Biochemist: The target is a HutD-family protein from Xanthomonadaceae: MVADLPAPQVLPAHEHRRERWRNGLGWTRQIMAWPAGDAHWLWRLSVAEIEQPAPYSTFPGVDREHVLLEGEGLRLRFGDGRLEALDPPGGRARFAGEVPVTGEPLGGRAVALNLMWRRDAFQAELLHRPLVGPMLFFAGGAETWLLYLRSGQARFDAASGLAPMAQGDAAVLAAPARRRFLLDGGGELLAMRLRLRTPG

The starting nanobody, numbered sequentially, is: QVQLQESGGGLVQPGGSLRLSCAASGLLPFIISMSWYRQAPGKERELVATTWIRSGSTQYADSVKGRFTISRDNAKNTVSLQMNSLKPEDTAVYYCNLILVLSGQLQDYWGQGTQVTVSS

Predicted starting complex, target first:
């Protein structure tokens, strides 16, 4: 359960499990849900492949951020009639998991990153970062980083013991006490910071 | 030491009702959620219901929606599960679970469980 933090690790793209949506209108590649194997997960990272207009599942108590990775665009049609366009490069939207949403790809198949988290437990921030040489991440205590390498290649410092990242790979950086992770390389990075909410 | 005490389990006929209660005691500085799980013999433990303390939102397994209601007492740190229209499939040991933040870290705690048996 939550007493065991996720191990720091690289989650290679070829190991992301691909599952057909129940409605048959898309695919999800789950990268990680934490805690693993529990319907009571507190955050979840995945990639959606959307081939035609498709309603999304709803997730009460969950906030979501959706980022276009591939395709000519993705339109989000909300239950109140609002439209939000995720255009290349890297168009994104944040929305509550309770809100009905239909994803409508523009010009064919769209691929989008999904970050989901329990709003009672976490605050989340998603950052687009060009990776040009070394970049530092501090994780520990109340703060976890999730990384997704959109393009390029990168390596962590040797002391970390972490595998290198290639395009489409993700990583989770977590520790019980503050720990430094150095990522070095080149490309385009999505960096997602999950911070435990505190009293007040 | 955080401690959870479940009560209210027992034997009931199909269609009947039971109310489970879980009281949390000890140092409880920042509670995230209180939940009920259940485990039937030979099956994996499954989430039944959650109440998220800060927002007040609730979550239910599909198999219990409309029949079970999770609620938090005004006395704080106590959560109840009202179980109506009980079915033999609801037979299980029911566990209380608490997630909290202590010293900047998530921790979870489990009760010892209370048996619910639904049979004619």

Structural biologist: All structures and binding effects here are computed, and would need experiments to confirm them.

Biochemist: What does Q107Y do? The binder's Q107, in CDR3, only grazes the target's V2.

Structural biologist: Predicted binding is weaker. The tyrosine rests on target M1 and V2, but binder I99, L106 and D108 lose contacts there, so it may displace its neighbors.

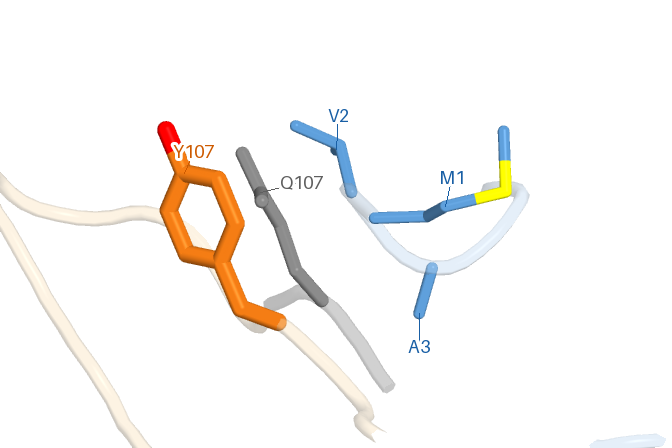
Q107Y near target M1, V2 and A3, with the old side chain gray, the new orange and target residues blue. In every panel, a dashed line is a polar contact in that particular model; the text follows the consensus of the predictions, so the two can differ.

Biochemist: And W52N, in CDR2? The tryptophan lies against target H40, L42, R118 and D120.

Structural biologist: A large predicted loss, with no reliable binding geometry. Asparagine is probably too small and polar to replace that broad ring.

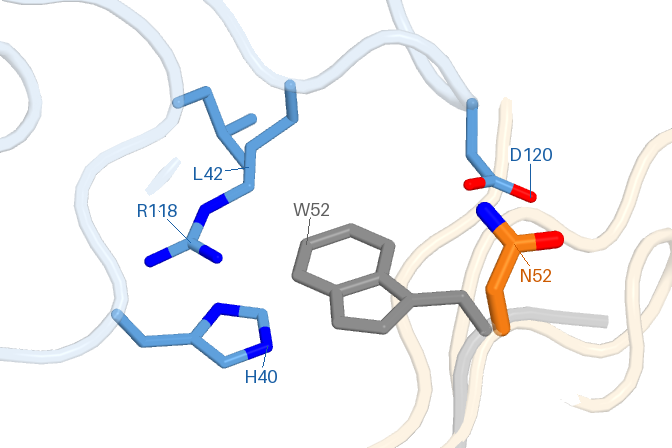
W52N, overlaid on the earlier pose, with target H40, L42, R118 and D120.

Biochemist: Next is S57V/S103L/Q105L/Q107Y. S57 and Q107 brush target G61 and V2, S103 has no lasting partner, and Q105 hydrogen-bonds to target P176's backbone.

Structural biologist: This candidate is predicted to stabilize the complex and becomes the current lead. V57 meets target P60, L105 meets A3, G141 and P176, and Y107 covers M1 through A3; L103 stays free. Added hydrophobic contact may explain it, though no swap earns individual credit, and Q107Y alone was unfavorable.

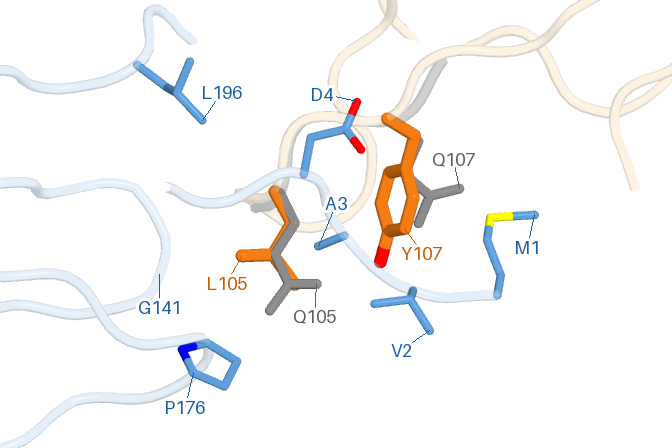
Q105L and Q107Y with target M1 through D4, G141, P176 and L196.

Biochemist: What about F30Y, in CDR1? F30 sits against target R197, T198 and P199.

Structural biologist: Predicted binding is essentially unchanged, so F30 stays. Tyrosine bonds to target D120's backbone but leaves T198, perhaps an even trade.

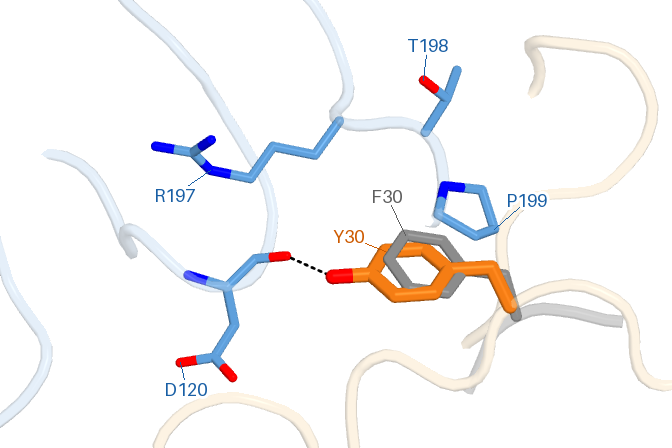
F30Y with target D120 and R197 through P199.

Biochemist: Take R54K/S55V/V57Y/D108E. R54 and S55 hydrogen-bond to target D120, V57 touches P60, and D108's backbone bonds to D4.

Structural biologist: Predicted binding is much weaker. Y57 keeps target P60 and E108 shifts to M1 and A3, while K54 and V55 make no hydrogen bonds to D120. Losing those is a plausible cause.

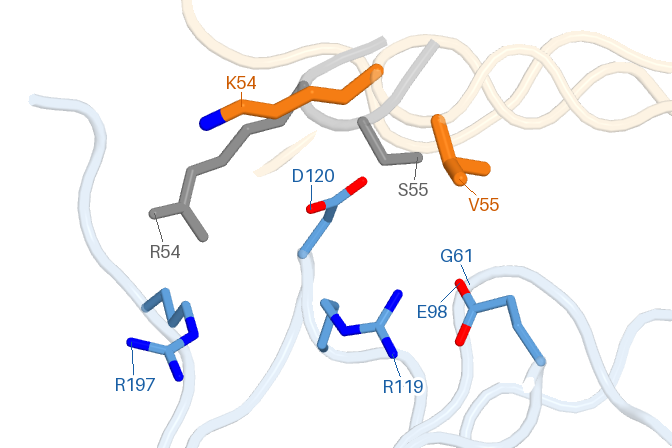
R54K and S55V near target G61, R119, D120 and R197.

Biochemist: How does T50F/V57D/D108N/Y109D fare? Those binder residues contact target H40, P60, D4 and M1, respectively.

Structural biologist: It is predicted to destabilize the complex. F50 and D109 keep their partners, but D57 and N108 hardly reach theirs, and binder Y37 loses its bond to target D38. Aspartate probably suits the nonpolar P60 poorly.

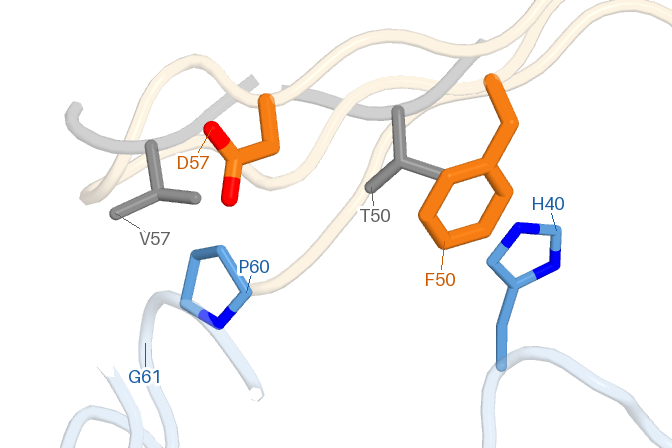
V57D and T50F with target H40, P60 and G61.

Biochemist: And G104R/L105Y? G104 pairs backbone to backbone with target A142, while L105 touches A3, G141 and P176.

Structural biologist: That brings a predicted loss. R104 keeps the pairing and Y105 bonds to target P176's backbone, but binder L106 leaves D4 and V101 leaves L196. The extra bulk may shift the loop.

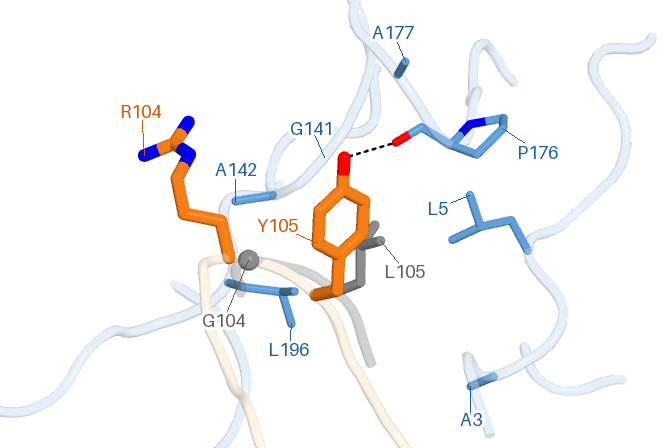
L105Y and G104R near target A3, G141, A142, P176 and L196.

Biochemist: Q59Y/G104M/L105N/Y109V changes that pair too, plus Q59, which hydrogen-bonds to target R118, and Y109, which rests on M1.

Structural biologist: The predicted loss is large. M104 holds target A142, but Y59 and V109 have no steady partners and N105 only skims its patch. Several weakened contacts probably add up.

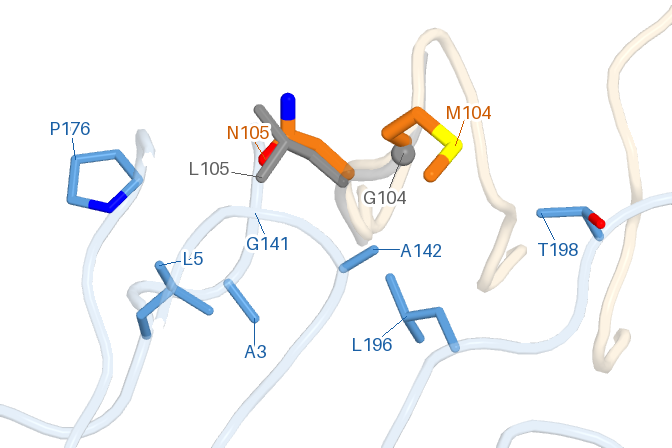
L105N and G104M near target G141, A142, P176 and L196.

Biochemist: What happens with S55D/V101A? S55 bonds to target D120, and V101 touches L196.

Structural biologist: Predicted binding is far weaker, and the model finds no dependable pose. D55 may repel target D120 while alanine gives up hydrophobic contact, but the effects cannot be separated.

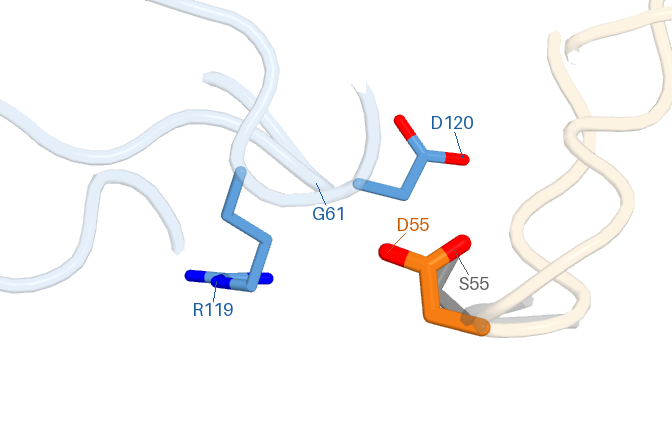
S55D with target G61, R119 and D120.

Biochemist: Consider S35T/R54E. S35 has no steady contact in the current lead; R54 bonds through its backbone to target D120 and lies against the similarly charged R197.

Structural biologist: The pair is predicted to destabilize the complex greatly. T35 grazes target H40, E54 keeps the backbone bond but leaves R197, and CDR3 sheds contacts. An acid beside D120 may cost more than removing the positive-charge repulsion saves.

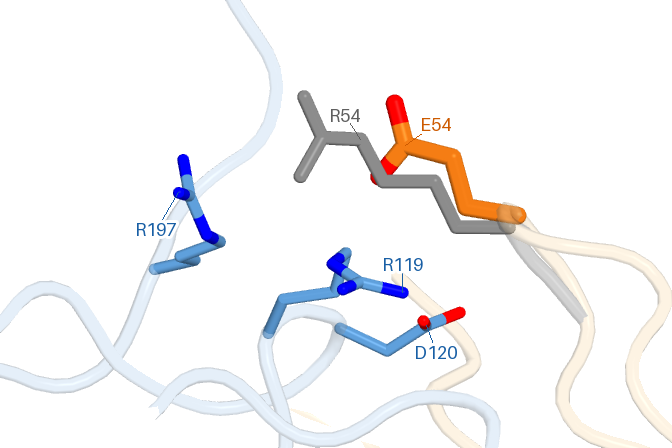
R54E with target R119, D120 and R197.

Biochemist: And S55N/Y107R, replacing the serine on target D120 and the ring over M1 through A3?

Structural biologist: Predicted binding is weaker. N55 still bonds to target D120, but the backbone bonds from binder positions 54 and 55 disappear, and R107 merely brushes V2. Either change could be responsible.

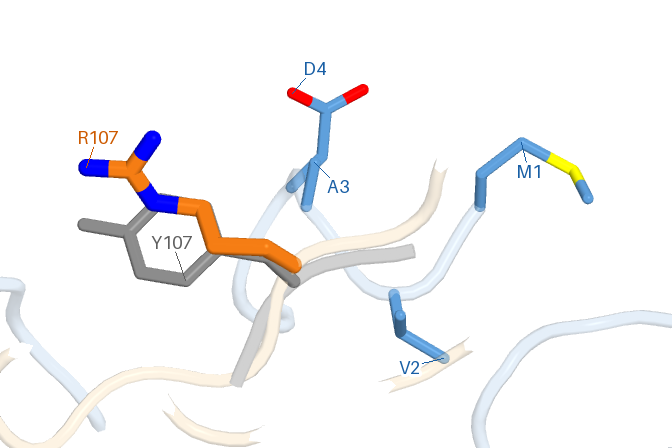
Y107R with target M1 through D4.

Biochemist: What of F30W/S35K/V101L/G104Y? F30 covers target R197 through P199, S35 is unpartnered, V101 touches L196, and G104 pairs with A142.

Structural biologist: A large predicted loss, despite a salt bridge from K35 to target D38. L101 keeps L196, but W30 retains only P199, Y104 loses the backbone pairing, and binder Y37 releases D38. These larger residues may disrupt the fit.

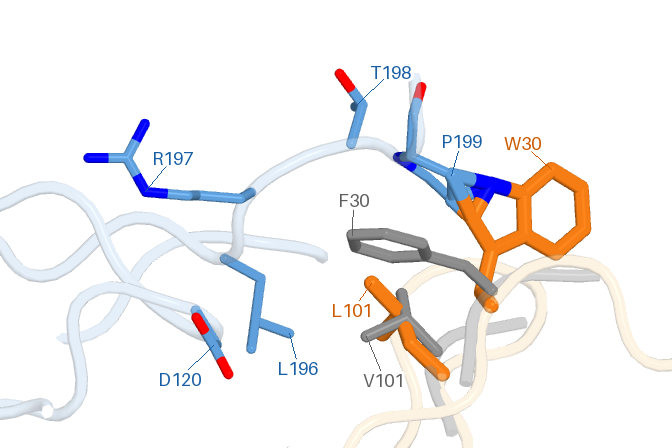
F30W and V101L with target D120 and L196 through P199.

Biochemist: How about D108S alone? The aspartate's backbone bonds to target D4, bringing two negative charges close.

Structural biologist: Predicted binding is stronger, making this the current lead. Serine keeps the bond, and binder S33 gains one to target H40. Relief of repulsion is the likely reason, and keeping the bond may matter too: N108, also neutral, lost it in an unfavorable combination.

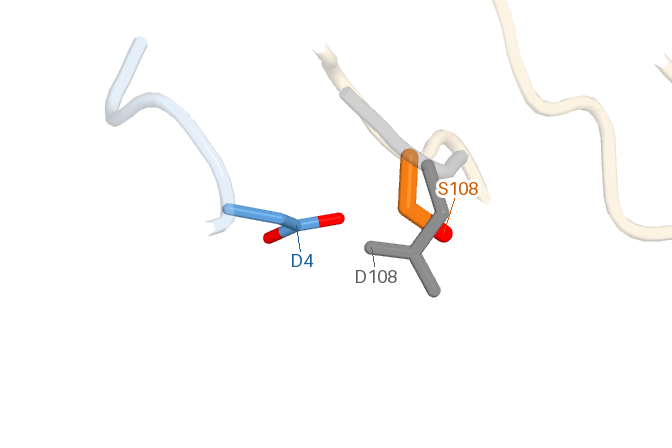
D108S with target D4.

Biochemist: Next, S55T/I99L. S55 hydrogen-bonds to target D120, and I99 touches H40.

Structural biologist: A predicted gain, and both swaps join the current lead. T55 preserves the bonds and also nestles against target D120, L99 moves to L42, and binder L106 regains W34. Closer packing with the hydroxyl retained probably helps, though either swap could dominate.

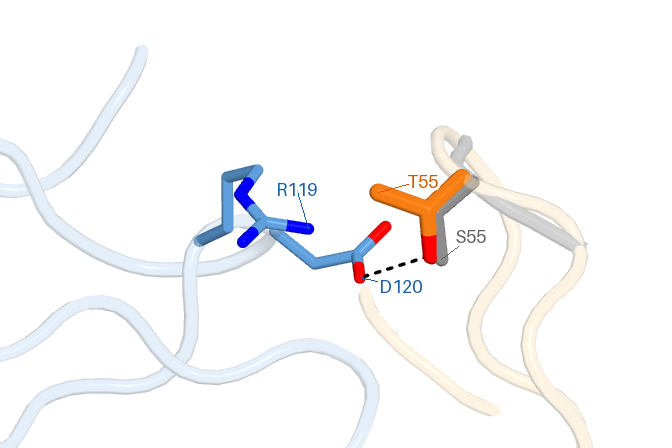
S55T with target R119 and D120.

Biochemist: And F30Y/I53V? F30 lies along target R197 through P199, and I53 just reaches D120.

Structural biologist: Predicted binding is about the same, so neither is kept. Both replacements reproduce the old contacts, which likely explains it.

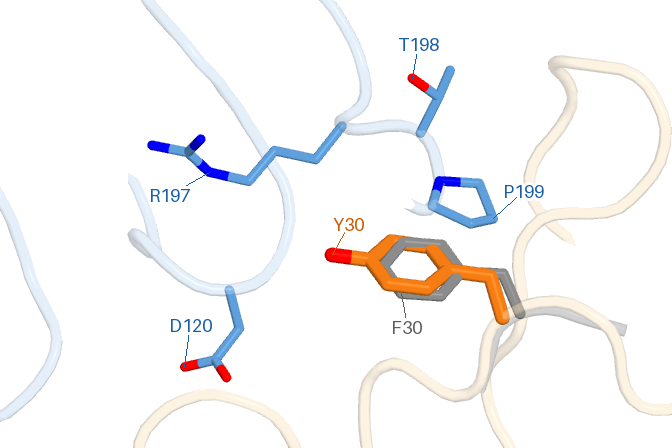
F30Y beside target D120, R197, T198 and P199.

Biochemist: Which design comes out best overall?

Structural biologist: The one carrying S55T/S57V/I99L/S103L/Q105L/Q107Y/D108S, with a confidently modelled interface and much stronger predicted binding than the start: QVQLQESGGGLVQPGGSLRLSCAASGLLPFIISMSWYRQAPGKERELVATTWIRTGVTQYADSVKGRFTISRDNAKNTVSLQMNSLKPEDTAVYYCNLLLVLLGLLYSYWGQGTQVTVSS

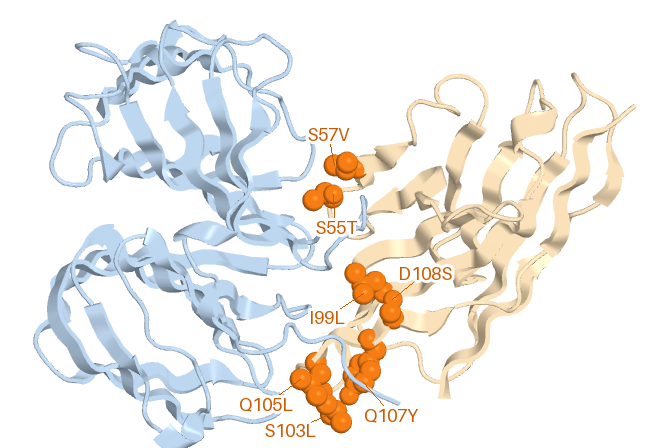
The final complex, target pale blue and binder pale orange, with changed side chains as orange spheres.

Biochemist: So what does this target want from a binder?

Structural biologist: The predictions favor tryptophan at binder position 52, against target H40, L42, R118 and D120, and a small, neutral serine at 108, beside D4. Phenylalanine or tyrosine serves at 30, along R197 through P199.

With less certainty, since these swaps came in groups, they favor R54 and a small hydroxyl residue at 55 facing target D120, valine at 57 on P60, and leucine at 99 on L42. In CDR3, the preferred arrangement has G104 pairing with target A142, and hydrophobic L105, L106, Y107 and Y109 covering the N-terminus and nearby surface. Binder Y37 and Q59 supply hydrogen bonds to target D38 and R118.

They disfavor shrinking W52, placing acids near target D4 or D120, and adding bulk at 104 at the expense of the loop's backbone bonds.